Mutations in a minibinder designed against the outer membrane protein assembly factor BamE

The target was BamE from Diaphorobacter, with the sequence: MTTRTAGRSWPVSLRTVAATLLLGAALTGCAHFSAPEPGASTAQVQSHMGAPLNVSTLPEGGQRWLYSTLPMGREVYHANFDAAGRLTSFNQVLDFLHLSRFPVGSTRHQVLDFFGPPYEITEVASFRGKVWTYRFMDDMNLRRLGHIHIGLDDRVAKVMFTDEPTADDFRAF

The starting binder had the sequence: SKWEELYKKLEELADKYGVPPLTIVNGFSAYYLFEENGDDDDKDLFLKMYKNLDSKEKEALKELLDYYERKFLQ

Predicted complex (target, then binder):
């Protein structure tokens, strides 16, 4: 079902033009969405991006909406709204800075509220508890893993980093 | 990789149902590690997310989960 008179006026497809026009707005790595603009309402953000994975209350009476691309991607976004429901910021938060500075002693629930579900949950012989592994792109566009170690007390004990292995090379680890 | 295959299927389903792909990724994210391997408390995240989806978003996610289970969990 097309609205189409094919081939006469615009040989370039609208998808190609739209993708080109969105290139500057989609620098965050997800090819099919543009970042919402500050001042957007919650309804506008939900129409554009869909329902968030989770909503947290901000201290000023606003809201933080969580959008995750894991496990398929390597990005996590916070959409922050003020108390009037207006978007104040839209940030990619899954990076070395946020992971490395995440407070030791934080609860598992605080990790989930901030970063969402991890890429992988494992147990390792050297640590009593669970390891929540997040994959991300660092500032050099290299694929990295952040390993949040969550002890038997349900609290973050440490965060460690490794390079992400290639899909075809298990000997690299 | 399976994630690239799964994401291509997800984009296809999001286009088919006319829904934002990122919310379908979110639904799968909550399903993947906590419905299969998480505690009961983590299961509540998926149920809460799912209840907040509209009907077309639910259909897209259900079809994606069915595809994932058939293709990768057998």
């Amino acid at each position: 079902m097309t609205t189409r008179t094919a081939g006469r006026s615009w040989p370039v497809s609208l998808r190609t033009v739209a993708a080109t026009l969105l290139l500057g707005a989609a620098l965050t790595g997800c090819a099919h969405f543009s970042a919402p603009e500050p001042g957007a309402s919650t309804a506008q953000v939900q129409s554009h991006m869909g329902a968030p994975l989770n909503v947290s209350t901000l201290p000023e009476g606003g809201q933080r909406w969580l959008y995750s691309t894991l496990p398929m991607g390597r990005e996590v976004y916070h959409a922050n709204f003020d108390a009037a429901g207006r978007l104040t910021s839209f940030n990619q938060v899954l990076d070395f800075l946020h992971l490395s500075r995440f407070p030791v002693g934080s609860t598992r629930h605080q990790v989930l509220d901030f970063f969402g579900p991890p890429y992988e949950i494992t147990e390792v012989a050297s640590f009593r508890g669970k390891v929540w592994t997040y994959r991300f792109m660092d500032d050099m566009n290299l694929r990295r893993l952040g390993h949040i170690h969550i002890g038997l007390d349900d609290r973050v004990a440490k965060v460690m980093f490794t390079d992400e292995p290639t899909a075809d090379d298990f000997r690299a680890f | 990789s399976k994630w690239e295959e799964l994401y291509k299927k997800l984009e296809e389903l999001a286009d088919k149902y006319g829904v934002p792909p990122l919310t379908i990724v979110n639904g799968f994210s909550a399903y993947y590690l906590f419905e299969e391997n998480g505690d009961d408390d983590d299961k509540d995240l998926f149920l809460k997310m799912y209840k907040n989806l509209d009907s077309k978003e639910k259909e897209a996610l259900k079809e994606l989960l069915d595809y994932y289970e058939r293709k990768f969990l057998q």

All structures and binding outcomes described here were predicted by computation, and none was measured.

Variant 1 combined Phe28→Leu and Phe34→Trp in the binder's second helix. Phe28 had rested against target Pro71 and Met72, while Phe34 had no stable contact. Predicted affinity decreased, and the starting design remained the baseline. Leu28 kept only Met72, and Trp34 did not engage the target. The smaller leucine may have covered this hydrophobic patch less well, although a cost from Trp34 could not be excluded.

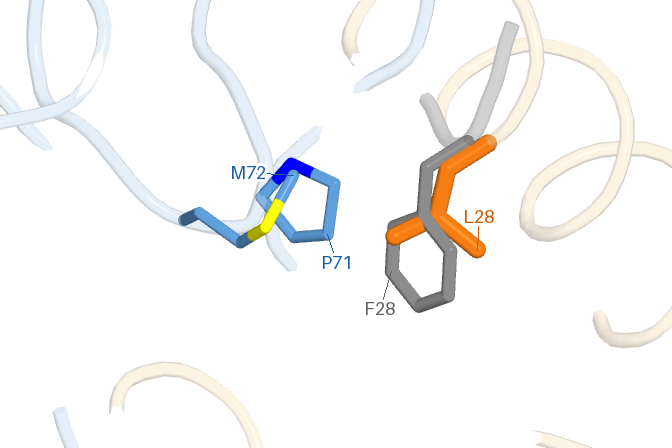
Phe28→Leu beside target Pro71 and Met72, with the old side chain in gray, the new one in orange and target residues in blue. Here and below, any dashes link polar atoms that lie close in one sampled model; a bond that most other predictions lack is treated as absent in the text.

Variant 2 carried Asp39→Glu, at a loop position with no steady partner, and Asn52→Ser, at a third-helix position that grazed target Gln46 and Ala51. It ranked higher and became the baseline. Glu39 just reached target Arg108, and Ser52 added a marginal contact with target Pro52. The benefit may have been indirect, since binder Ser29 and Leu33 gained packing and binder Asn37 formed a hydrogen bond to target Lys130.

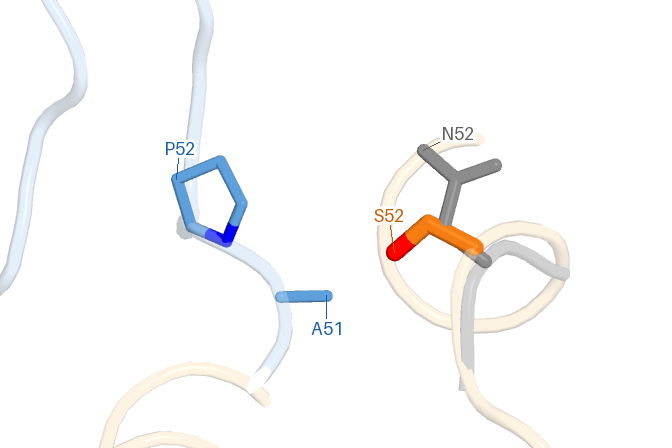
Asn52→Ser near target Ala51 and Pro52.

Variant 3 introduced Thr23→Phe and Asn37→Trp. Thr23 had touched target Gly50 and hydrogen-bonded to the Ala51 backbone, while Asn37 had contacted target Ile121 and Lys130. Computed binding went down sharply. Phe23 made a backbone hydrogen bond with target Met49, and Trp37 lay against target Pro118 and Ile121, but the bonds to Ala51 and Lys130 disappeared. One or both sites probably suited a small polar side chain better than a bulky ring.

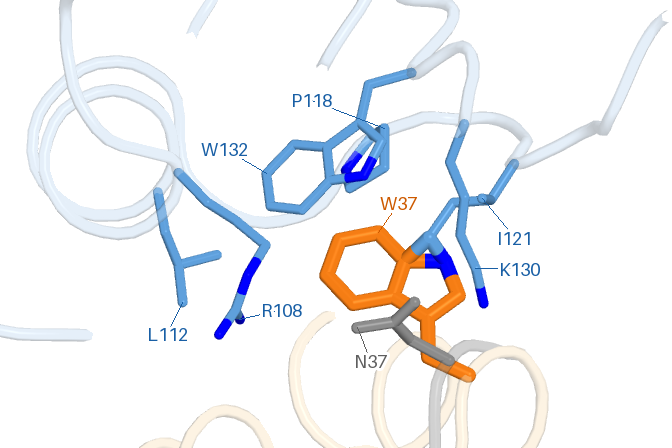
Asn37→Trp among target Pro118, Ile121, Lys130 and Trp132.

In variant 4, Tyr7→Glu replaced a first-helix residue lying against target Met72, and Glu36→Ile replaced one that only brushed target Ile121. This was a better predicted binder, and both mutations joined the baseline. In a shifted pose, Glu7 hydrogen-bonded to the backbone of target Cys30, and Ile36 packed against target Glu120 and Ile121. Isoleucine plausibly fitted this strand better than an acid close to Glu120, though the two mutations were not tested separately.

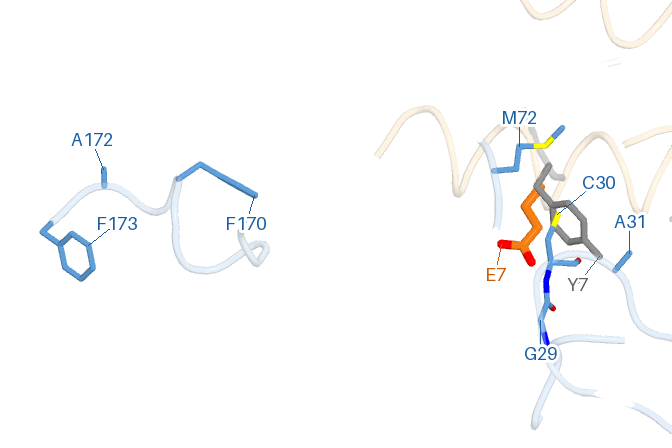
Tyr7→Glu with target Gly29, Cys30, Ala31 and Met72.

Variant 5 paired Leu22→Phe with Leu45→Tyr. Leu22 had sat among target Phe33, Met49 and Tyr67, whereas Leu45 scarcely reached target Leu53 and Leu112. The ranking was essentially unchanged, so the baseline was retained. Both rings extended their reach, Phe22 to target Ser68, Thr69 and Tyr77, and Tyr45 to target Asn54 and Pro117. However, the pose moved and binder Thr23 lost contacts, which may have offset the added packing.

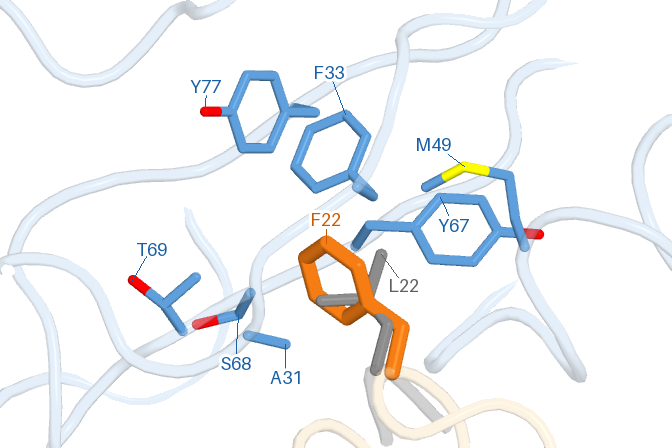
Leu22→Phe among target Phe33, Met49, Tyr67 and Tyr77.

Variant 6 combined Leu22→Phe, in that same hydrophobic cluster, with Asn26→Gln. Asn26 had hydrogen-bonded to the backbone of target Ala51 and Ser68 while touching Leu53 and Tyr67. The variant ranked lower. Gln26 kept the Ser68 bond but lost Ala51 and Leu53, and binder Pro20 and Thr23 gave up contacts as the pose changed. Enlarging two residues on adjacent helical turns may have displaced the helix.

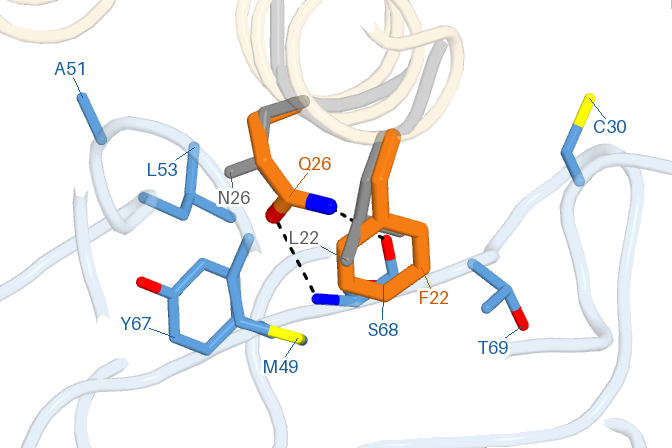
Leu22→Phe and Asn26→Gln near target Met49, Ala51, Tyr67 and Ser68, with the old binder superimposed on the new pose.

Variant 7 contained the reversion Glu7→Tyr, at the contact with target Cys30, and Lys43→Tyr, at a position with no stable partner. Predicted affinity stayed about level, and neither mutation was kept. Tyr7 hydrogen-bonded to the backbone of target Gly29 and Cys30 and touched His32 and Met72, while Tyr43 remained unengaged. Glutamate therefore seemed dispensable at position 7, perhaps because either side chain could bond to this loop.

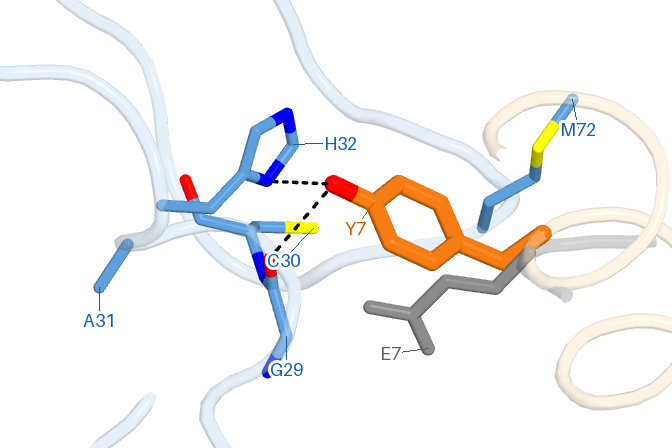
Glu7→Tyr beside target Gly29, Cys30, His32 and Met72.

Variant 8 brought together Asn26→Gln, at the bridge between target Ala51 and Ser68, and Leu45→Tyr, at the loose contact with target Leu53 and Leu112. Computed binding hardly moved, and the baseline stood. Gln26 again bonded only to Ser68, but this time retained Leu53 and added target Pro52. Tyr45 packed against target Leu53, Leu112 and Pro117, possibly helping to compensate for the missing hydrogen bond.

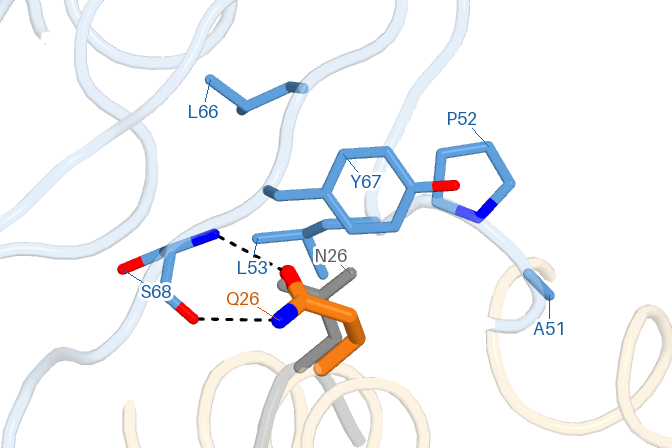
Asn26→Gln with target Ala51, Pro52, Leu53, Tyr67 and Ser68.

Variant 9 introduced Pro21→Gln and Tyr32→Phe. Pro21 had touched target Ala31, and Tyr32 had lain against target Pro71 and Tyr119, hydrogen-bonding to the latter's backbone. The variant ranked alongside the baseline and was not adopted. Lacking the hydroxyl, Phe32 kept only Pro71, while Gln21 gained a bond to the backbone of target His32. Either the lost bond mattered little or the new contacts balanced it.

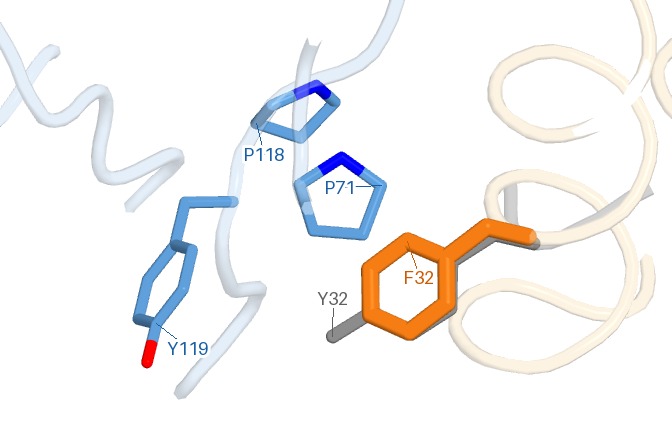
Tyr32→Phe beside target Pro71, Pro118 and Tyr119.

In variant 10, Asn26→Met replaced the amide bonded to target Ala51 and Ser68, and Ala30→Leu enlarged a residue that skimmed target Leu53 and Pro117. The result was a poorer predicted binder. Met26 packed against target Pro52, Leu53 and Tyr67, and Leu30 against Leu53, but both hydrogen bonds from position 26 were gone and the pose shifted. Hydrophobic contact apparently could not substitute for polar pairing with the target backbone.

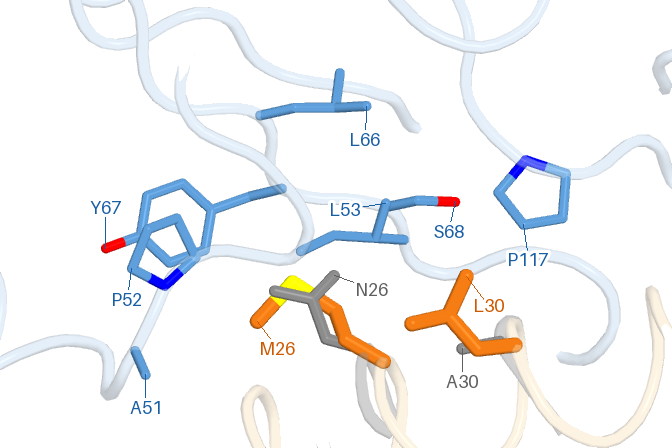
Asn26→Met and Ala30→Leu near target Ala51, Leu53, Tyr67, Ser68 and Pro117.

Variant 11 carried Glu11→Tyr and Pro21→Val. Glu11 had made glancing contact with target His32, and Pro21 had rested on target Ala31. Predicted affinity was much the same, leaving the baseline in place. Tyr11 packed against target Cys30 and His32, whereas Val21 had no persistent contact, suggesting an even trade along this loop.

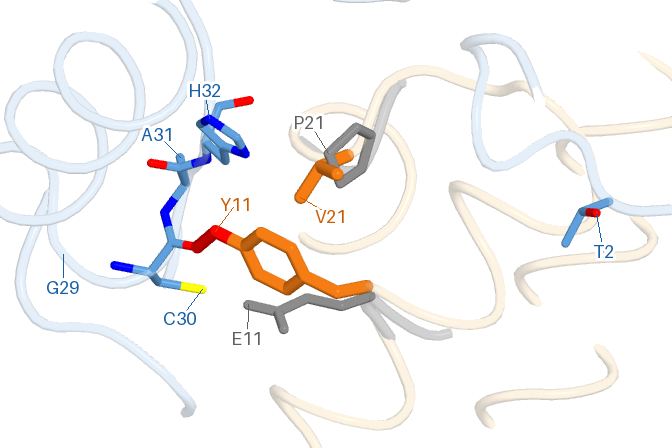
Glu11→Tyr and Pro21→Val beside target Cys30, Ala31 and His32.

Variant 12 combined Asn37→Phe, next to target Ile121, with Leu45→Met, at the fringe of target Leu53 and Leu112. It ranked far lower. Phe37 reached target Arg108, Ile121 and Trp132, and Met45 packed against target Leu53, Asn54 and Leu112, but the binder moved and its Ile36 lost target Glu120. Together with variant 3, this suggested that a ring at position 37 disturbed the fit despite adding contacts, although neither variant isolated it.

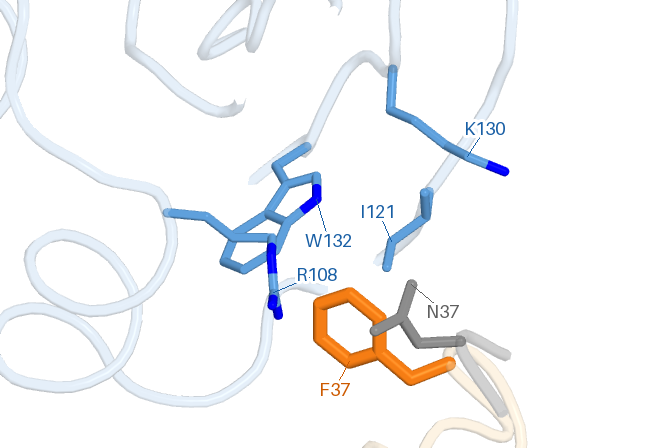
Asn37→Phe among target Arg108, Ile121, Lys130 and Trp132.

Variant 13 paired Pro20→Ser with Asn26→Gln. Pro20, in the loop before the second helix, had covered target His48, Met49 and Gly50, and Asn26 had linked target Ala51 and Ser68. Computed binding held roughly steady, and the baseline was kept. Ser20 made no lasting contact, Gln26 retained the Ser68 bond, and binder Thr23 lost its hydrogen bonds. The contacts did not explain why these losses were tolerated.

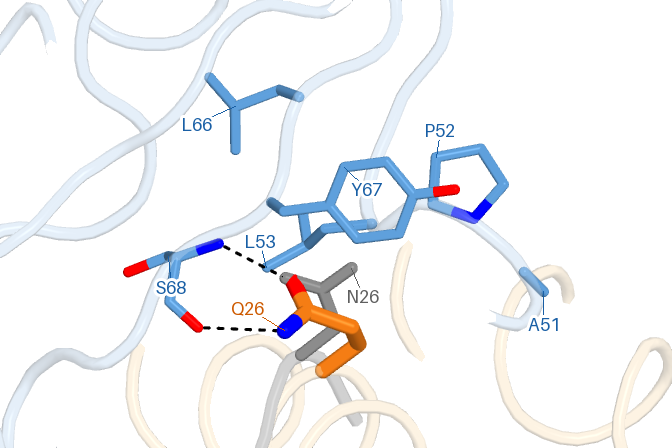
Asn26→Gln near target Ala51, Leu53, Tyr67 and Ser68.

Variant 14 introduced Trp3→Ala and Leu22→Ile. Trp3 had spanned target Pro71, Met72 and Tyr119, and Leu22 had contacted target Phe33, Met49 and Tyr67. The variant was a comparable predicted binder and was not carried forward. Ala3 kept only Met72, while Ile22 preserved the leucine's partners and added target Ala31. In the altered pose, binder Lys2 and Leu6 reached target Phe173, perhaps making up for the missing indole.

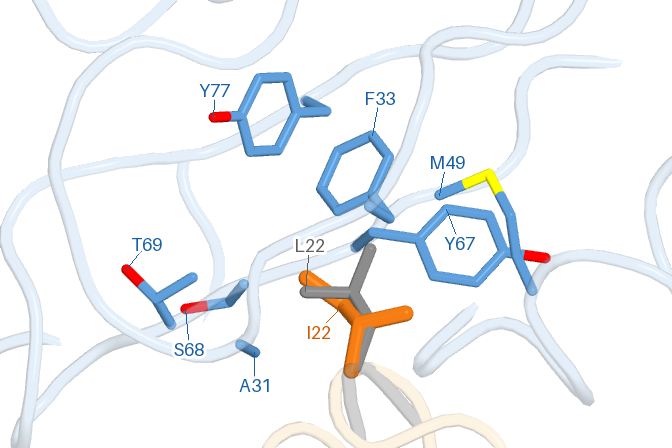
Leu22→Ile among target Ala31, Phe33, Met49 and Tyr67.

Variant 15 contained Asn26→Tyr and Tyr32→Val. Both original residues had hydrogen-bonded to the target backbone, Asn26 at Ala51 and Ser68, and Tyr32 at Tyr119. Predicted affinity decreased greatly. The binder could not be placed reliably, so no new contacts were assigned. Tyrosine may have been too large for position 26, and valine too short to reach the partners of position 32.

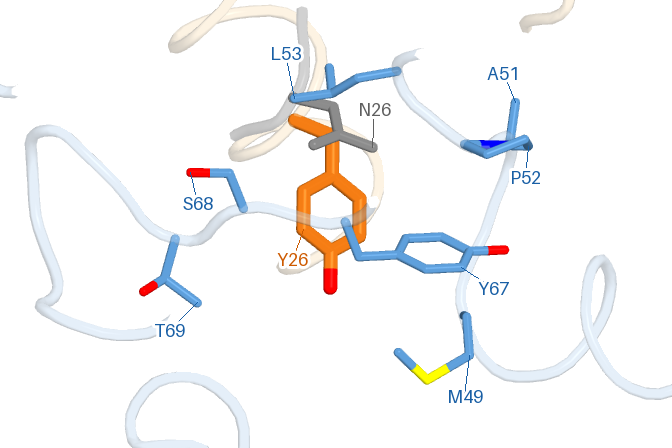
Asn26→Tyr with target Ala51, Leu53, Tyr67 and Ser68.

Variant 16 combined Leu6→Trp, at a contact with target Met72, and Tyr32→Phe, at the contact with target Pro71 and Tyr119. It was a much poorer predicted binder. Trp6 still touched only Met72, Phe32 met target Pro71 and Phe173, and both Phe32 and binder Trp3 lost Tyr119 as the pose shifted. Because Phe32 had been tolerated in variant 9, the bulk of Trp6, alone or in this pairing, was the likelier cause.

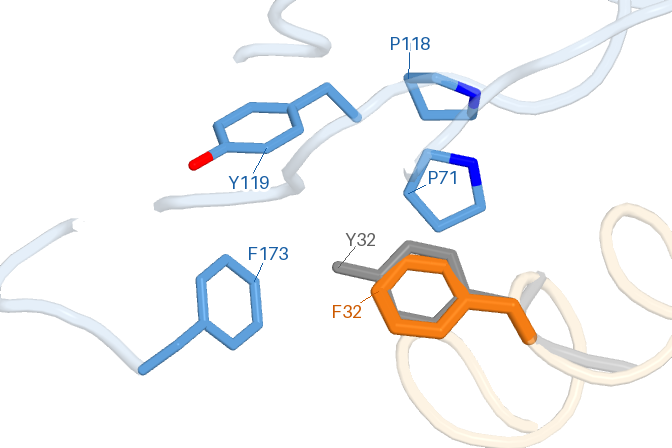
Tyr32→Phe with target Pro71, Pro118, Tyr119 and Phe173.

The best design overall was variant 4, which ranked far higher than the start and carried Tyr7→Glu, Glu36→Ile, Asp39→Glu and Asn52→Ser. Its interface was predicted with confidence, and its sequence was: SKWEELEKKLEELADKYGVPPLTIVNGFSAYYLFEINGEDDDKDLFLKMYKSLDSKEKEALKELLDYYERKFLQ

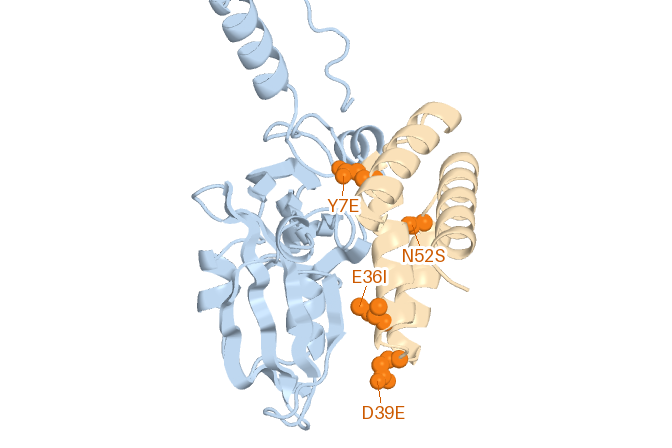
The final complex, with the target in pale blue, the binder in pale orange and side chains that differ from the start as orange spheres.

Overall, the predictions favored a binder whose second helix combined hydrophobic packing with hydrogen bonds to the BamE backbone. The polar center was a small Thr23 near target Gly50 and Ala51, Asn26 bridging target Ala51 and Ser68, and Ser29 bonded to target Leu70. Position 26 appeared to need an amide, with glutamine tolerated in some pairings. Around this center, the favored binder residues were a hydrophobic side chain at 22, aromatic rings at 28 and 32 against target Pro71, and isoleucine at 36 with a compact Asn37 against target Ile121. Glu39 and Ser52 were favored as a pair at the edge, while binder positions 3, 7, 11, 20, 21 and 45 accepted substitutions.

The predictions argued against aromatic bulk at binder positions 6, 23, 26 and especially 37, against removing the amide at 26, and against shrinking the rings at 28 or 32, although each inference rested on paired mutations. Larger side chains often added contacts without raising predicted affinity, so fit appeared to matter more than reach.